Substitutions in a minibinder against a DUF3168 domain-containing protein

The target is a DUF3168 domain-containing protein from Blastococcus.

Target sequence: MISSALLQYLDSIGIVVYGRTGNDAFLEDLPDQPVAAVAAFTRPGGADTDGGHGYDEPAVQFLVRGNKANPATPGRARAGYTRAVAIRDALHGLSGVTIAEGTDDEVYVVQCLATQSEPTNIGDDPDDRPRWSVPFRLEVYRPTALRP

Starting binder sequence: GWFVIYFDDDDFAHEYEFKTEKEALAKAREIIKEYGEDIEIYAFSEADYEKSGKRYWDLPPAKELIKQQ

Here is the predicted structure of the unmutated complex.
């Protein structure tokens, strides 16, 4: 699953905690806790164009929630924005790499592109916690394809 | 083992592992002193983490564990 593979990659570089003790990143769900949290959602991708080569063009959206409790500081971004930018910058332009290697989510990334120049504020939740959207479009090959 | 997790001012998680509850709660007190009482912070054993289904936020808050010492 591409969203899980991307979360594993982000964990490996210290942006989220995923698949291990103290996880703050979640697959296909943004739970009510912890307050600061990240969720990855896979969207339907493009048609299979390679006749079993395992090529896919998935889209993935990250939601990043910040902690509402911080007082305003001049020049400081609103809660969650810095982490959302870190996610965007880490994944935008990722190319020619295998991620989640050795797991059931292993995938070769041809290209990963953010579809927006910066995170989009999608409004606070009912507890006044800011939320940011970071969408991506990918081109990938799955290693379990019948024809590499 | 025991874990302490807190979220910094940019919402990044930081994790520490300890052999004992005493060590974990001592670290939690240090973090609360440094960042303030409103810091998002958790302290829990590995056993309780697994029993919770990896939902450490459902376990007793770190501040309540500190008060019980």
């Amino acid at each position: 699953m591409i969203s899980s593979a991307l979360l594993q990659y982000l964990d490996s570089i210290g942006i989220v905690v995923y698949g291990r003790t103290g996880n703050d990143a979640f697959l296909e769900d943004l739970p009510d806790q912890p307050v600061a949290a990240v969720a990855a959602f896979t969207r339907p991708g493009g048609a299979d164009t390679d006749g079993g080569h395992g090529y896919d063009e998935p889209a993935v959206q990250f939601l990043v929630r910040g902690n509402k409790a911080n007082p305003a500081t001049p020049g400081r971004a609103r809660a969650g924005y810095t982490r959302a930018v870190a996610i965007r910058d880490a994944l935008h332009g990722l190319s020619g790499v295998t991620i989640a290697e050795g797991t059931d989510d292993e995938v070769y990334v041809v290209q990963c592109l953010a579809t927006q120049s910066e995170p989009t504020n999608i409004g606070d939740d009912p507890d006044d916690r800011p939320r940011w959207s970071v969408p991506f479009r990918l081109e990938v090959y799955r290693p379990t394809a019948l024809r590499p | 083992g025991w874990f302490v997790i807190y979220f910094d001012d940019d919402d990044f998680a930081h994790e520490y592992e300890f052999k004992t509850e005493k060590e974990a709660l001592a670290k939690a007190r240090e973090i609360i002193k440094e960042y303030g009482e409103d810091i998002e912070i958790y302290a829990f054993s590995e056993a309780d983490y697994e029993k919770s289904g990896k939902r450490y936020w459902d376990l007793p808050p770190a501040k309540e564990l500190i008060k019980q010492q």

All structures and binding outcomes here are computed predictions, not measurements.

Trial 1. Problem: The starting binder is the first parent sequence. Its E15 forms a salt bridge with target R20. Does E15->Q reduce predicted affinity? Solution: No, affinity seems to increase, and this variant becomes the parent sequence. Q15 only grazes target R20, T21 and G22, and binder Y49 loses its hydrogen bonds, so the contacts do not explain the gain.

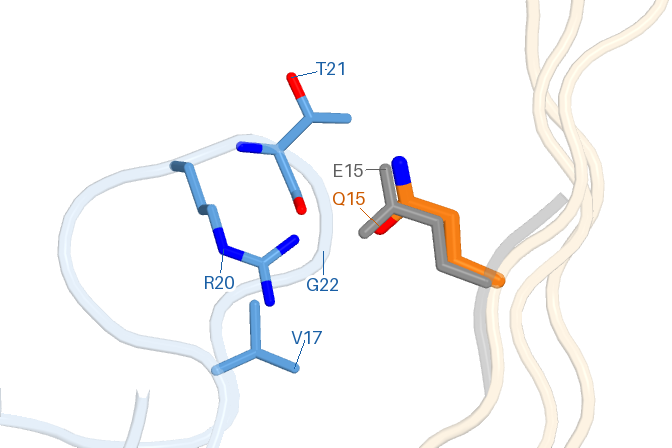
E15->Q beside target R20, T21 and G22, with the old side chain gray, the new one orange and target residues blue. Throughout, dashed lines are the polar contacts of just the one model drawn; only those that persist from model to model count as bonds in the text.

Trial 2. Problem: Binder D8 has a backbone hydrogen bond to target N70, while Y35 makes no lasting contact. Is predicted binding gained or reduced with D8->N + Y35->S? Solution: Greatly reduced. N8 merely brushes target N67, and S35 stays unengaged. The lost bond may matter, or removing tyrosine may loosen the binder's fold.

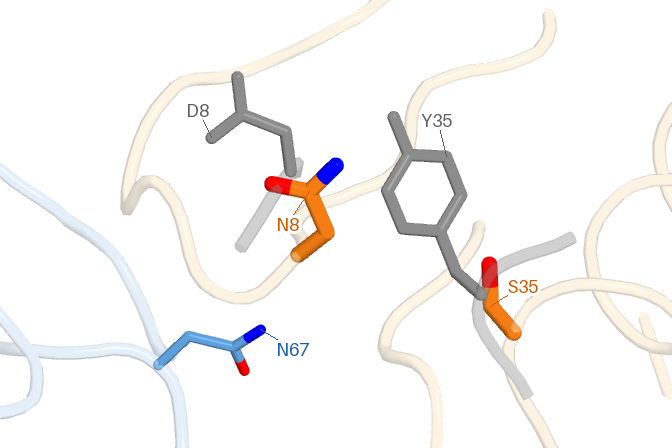
D8->N + Y35->S, with target N67.

Trial 3. Problem: Binder loop residue D11 rests against target A36 and G66 and hydrogen-bonds with G80 and R83. After D11->F, how well is the binder predicted to bind? Solution: Far less well than before. F11 contacts target A36, N67, A79 and G80 but loses the bond to the G80 backbone. Just before a target helix, a small carboxylate probably suits the exposed backbone better than a ring does.

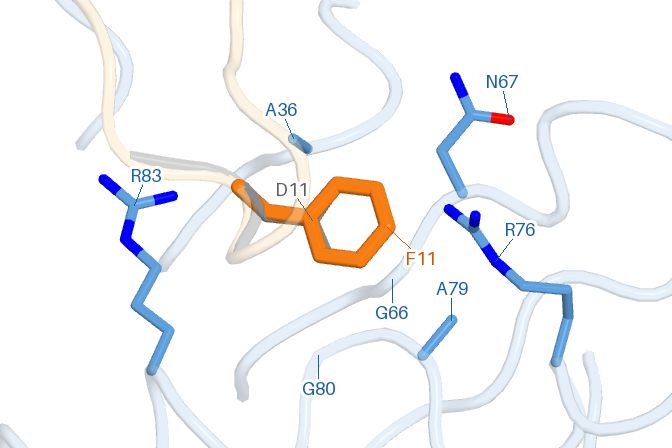
D11->F among target A36, G66, N67, A79, G80 and R83.

Trial 4. Problem: Binder F12 packs against target I15, R83 and A86. Claim: the F12->N variant is predicted to bind better than the parent sequence. Agree or disagree? Solution: Disagree; it is expected to bind far worse. N12 hydrogen-bonds to target R83, which apparently cannot replace the ring's broad nonpolar contact.

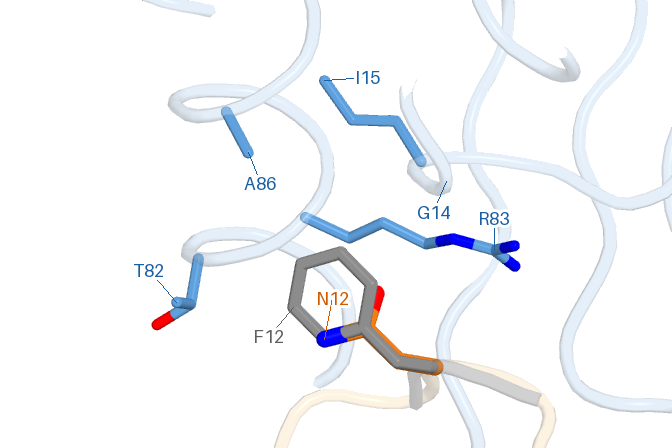
F12->N near target I15, R83 and A86.

Trial 5. Problem: Binder D10 touches target T82, and strand residue F44 touches target T21. Does the D10->G + F44->L variant lose predicted affinity? Solution: No, affinity seems preserved, and the parent sequence stays. G10 skims target T82 and R83, and L44 has no persistent contact, suggesting that neither original side chain is essential.

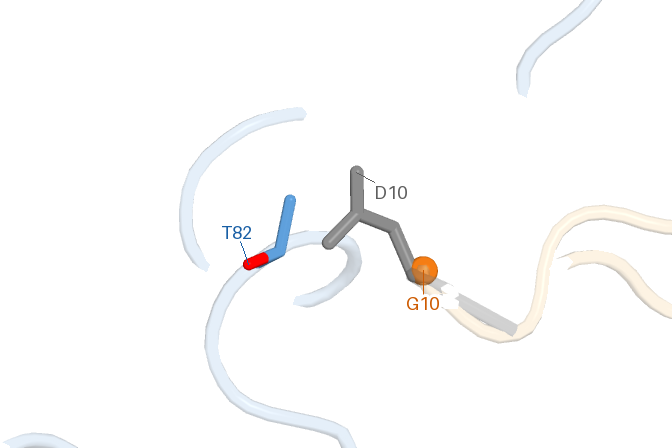
D10->G beside target T82.

Trial 6. Problem: Binder D11 hydrogen-bonds to the target G80 backbone, and F12 covers target I15, R83 and A86. Is D11->H + F12->T likely to strengthen binding? Solution: No, it is predicted to weaken it sharply. No reliable bound arrangement emerges. Both positions were sensitive alone, so either substitution could be responsible.

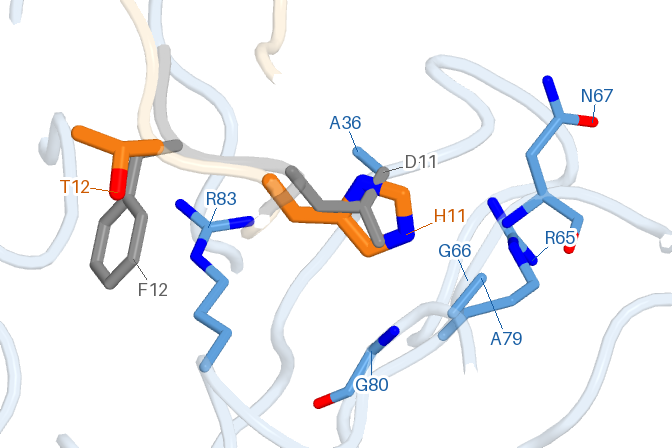
D11->H + F12->T, with target A36, G66, G80 and R83.

Trial 7. Problem: Binder I5 lies against target G22. Binder E40 contacts target P34 and V35 and hydrogen-bonds to the V35 and A36 backbone. Does I5->S + E40->S reduce predicted affinity? Solution: Yes, it seems to fall steeply. S5 hardly reaches target G22, and S40 only grazes N67. Serine may be too short to replace glutamate's bonds, though the effects are not separated.

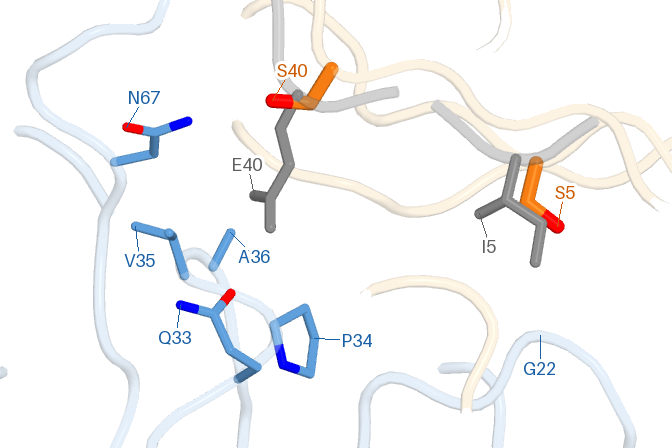
I5->S + E40->S near target G22, P34, V35, A36 and N67.

Trial 8. Problem: Binder F7 sits against target D24, P34 and A36, and F12 against I15, R83 and A86. Is predicted binding gained or reduced with F7->Y + F12->N? Solution: Severely reduced, with no dependable placement of the binder. F12->N was damaging alone, so little can be inferred about tyrosine.

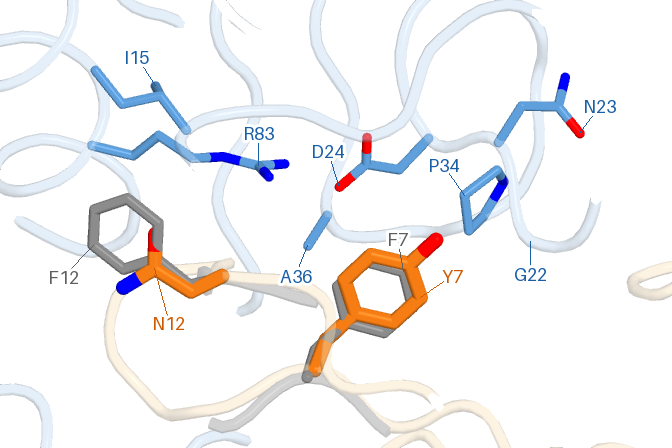
F7->Y + F12->N laid onto the earlier pose, with target I15, D24, P34, A36 and R83.

Trial 9. Problem: Binder D11 and E40 both hydrogen-bond to target backbone, at G80 and at V35 and A36 respectively. After D11->N + E40->K, how well is the binder expected to bind? Solution: Probably much less well, and its position is uncertain. Carboxylates accept hydrogen bonds well; asparagine lacks their charge and lysine reverses it, so either could contribute.

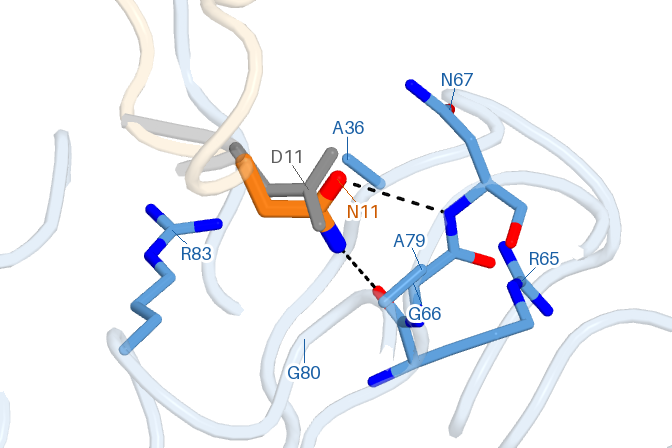
D11->N near target A36, G66, G80 and R83.

Trial 10. Problem: Binder D10 contacts target T82, while A13 brushes V17, D24 and R83. Claim: the D10->P + A13->S variant is predicted to bind better than the parent sequence. Agree or disagree? Solution: Agree, and it becomes the parent sequence. P10 meets target A79 and forms backbone hydrogen bonds with N67 and G80, while S13 skims D24. Binder D11 gains a bond to the target Y81 backbone. Proline may favor a useful loop shape, but neither substitution is tested alone.

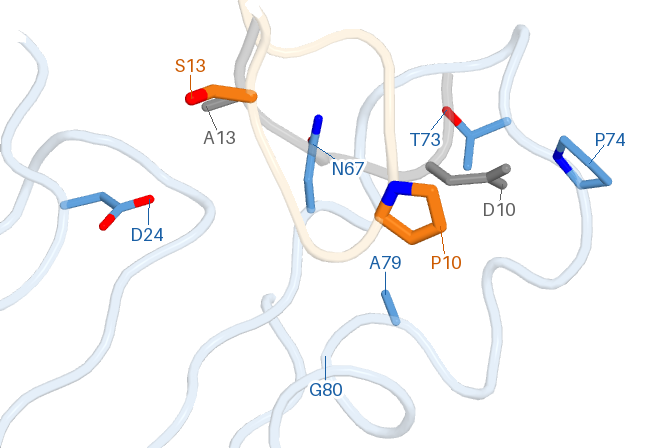
D10->P + A13->S, with the old binder laid onto the new pose, near target D24, N67, A79 and G80.

Trial 11. Problem: Binder D8 now only grazes target N70 and T73, and S13 grazes D24. Does the D8->L + S13->I variant lose predicted affinity? Solution: Yes, a great deal. L8 packs against target A72, and I13 against V17 and D24, but binder F7 and P10 lose their backbone bonds to target N67. The new contacts may come at the expense of loop geometry.

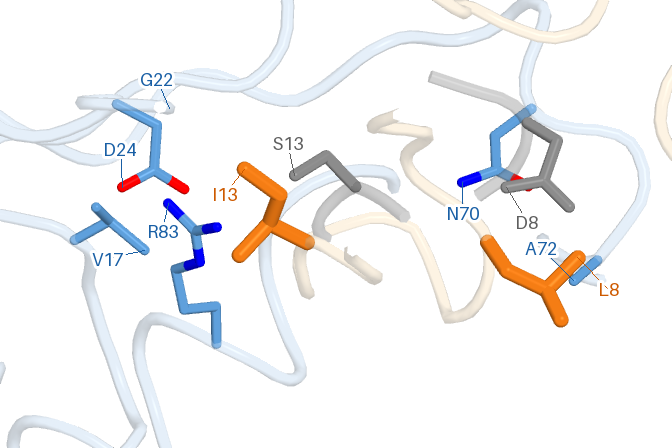
D8->L + S13->I near target V17, D24, N70 and A72.

Trial 12. Problem: Binder F7 contacts target P34 and A36, P10 contacts A79, and both bond through their backbones to N67. Is F7->Y + P10->D likely to strengthen binding? Solution: No, it probably weakens it. The binder shifts: Y7 touches target D24, P34 and A36, and D10 returns to T82. Binder D11 loses its bonds to the target Y81 and T82 backbone, a possible cause.

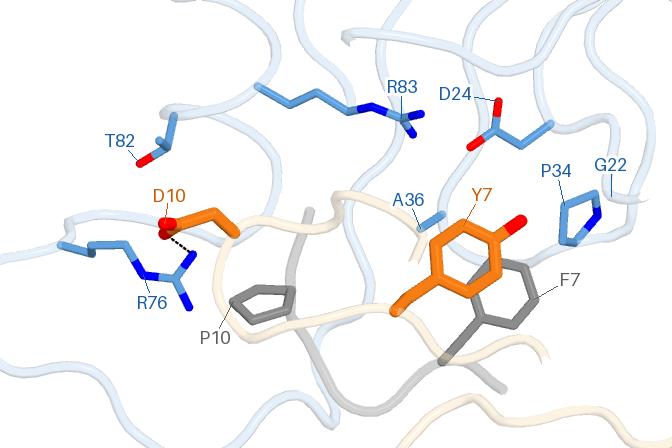
F7->Y + P10->D near target D24, P34, A36 and T82.

Trial 13. Problem: Binder I5 touches target G22, and P10 engages N67, A79 and G80. Does I5->N + P10->E reduce predicted affinity? Solution: No, it seems steady, and the parent sequence stays. N5 hydrogen-bonds to the target G22 backbone, and E10 rests on T82. Binder D11 again loses its bonds to target Y81 and T82, so neither those bonds nor proline appears indispensable.

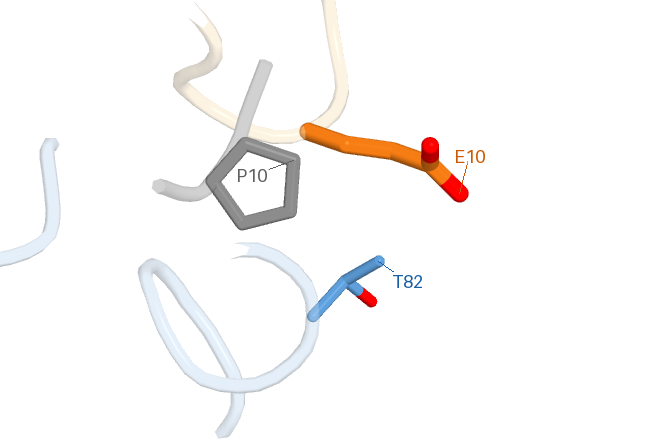
P10->E beside target T82, with the old binder laid onto the new pose.

Trial 14. Problem: Binder F12 leans on target R83, and S13 lightly touches D24. Is predicted binding gained or reduced with F12->V + S13->A? Solution: Heavily reduced. V12 scarcely reaches target G14 and R83, while A13 brushes V17, D24 and R83. Earlier parent sequences tolerated A13, which suggests that valine, though nonpolar, is too small.

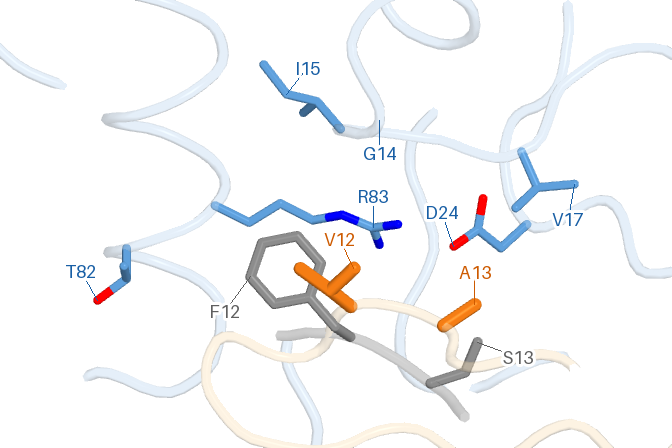
F12->V + S13->A near target G14, V17, D24 and R83.

Trial 15. Problem: Binder F12 contacts target R83, and E40 contacts P34 and bonds to the V35 backbone. After F12->E + E40->P, how well is the binder predicted to bind? Solution: Far less well, with no trustworthy bound structure. Losing the ring or the carboxylate at position 40 could each account for this.

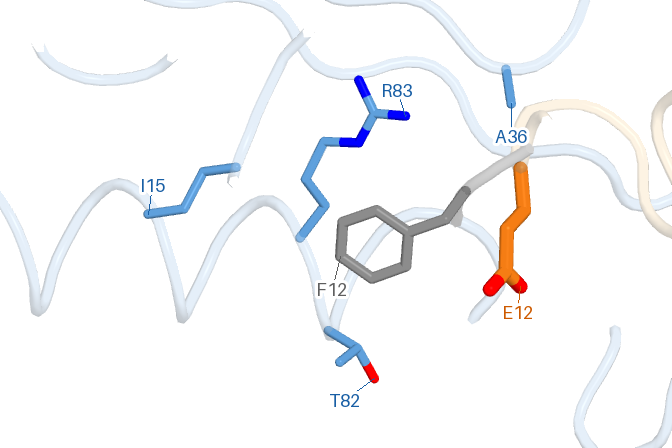
F12->E laid onto the earlier pose, with target I15, A36, T82 and R83.

Trial 16. Problem: Binder F7 contacts target P34, A36 and N67, while loop residue K54 hydrogen-bonds with G19 and N23. Claim: the F7->W + K54->R variant is predicted to bind better than the parent sequence. Agree or disagree? Solution: Agree, and both substitutions are kept. W7 still covers target P34 and A36, with its backbone bond moving from N67 to N70. R54 retains lysine's bonds and also packs against target G19. Either larger side chain may improve the fit.

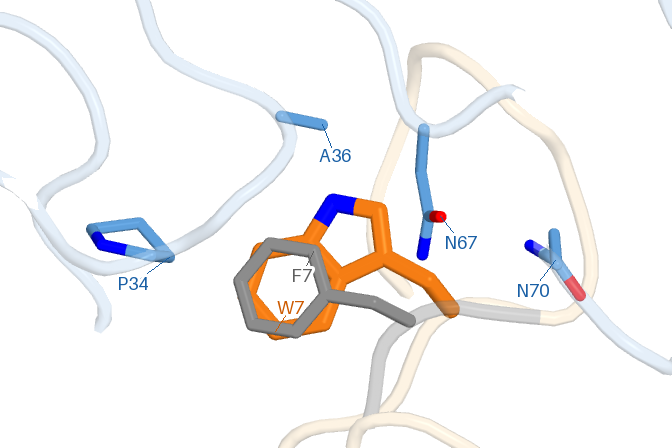
F7->W near target P34, A36, N67 and N70.

The best design carries F7->W + D10->P + A13->S + E15->Q + K54->R and is predicted to bind far better than the start, with a confidently modelled interface.

Final binder sequence: GWFVIYWDDPDFSHQYEFKTEKEALAKAREIIKEYGEDIEIYAFSEADYEKSGRRYWDLPPAKELIKQQ

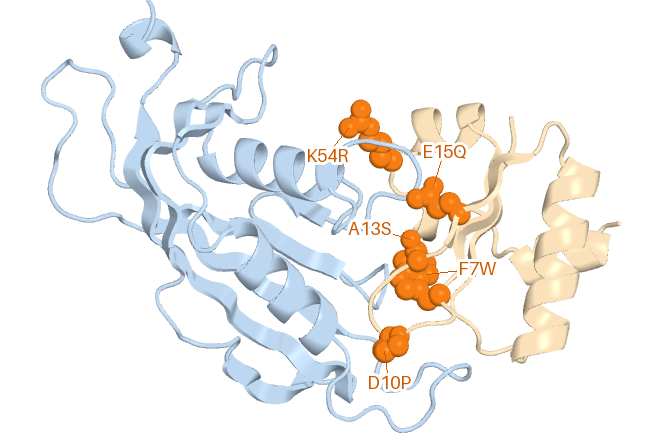
The final complex, with the target pale blue, the binder pale orange and side chains that differ from the start as orange spheres.

The predictions most clearly favor two binder residues: aspartate at 11, bonding to the target backbone around G80 to R83, and phenylalanine at 12, against target I15 and R83. They also favor keeping glutamate at 40 beside target V35, although it was changed only in pairs. Tryptophan at 7 over target P34 and A36, proline at 10 by N67, serine at 13 and arginine at 54 by G19 belong to favored pairs, without individual credit. Glutamine is preferred to glutamate at 15. Binder F3, Y42, Y49, Y56 and W57 add aromatic contacts along the target's loops but remain untested.

The predictions argue against bulky or uncharged replacements at 11, smaller or polar side chains at 12, and adding nonpolar bulk at 8 and 13 together.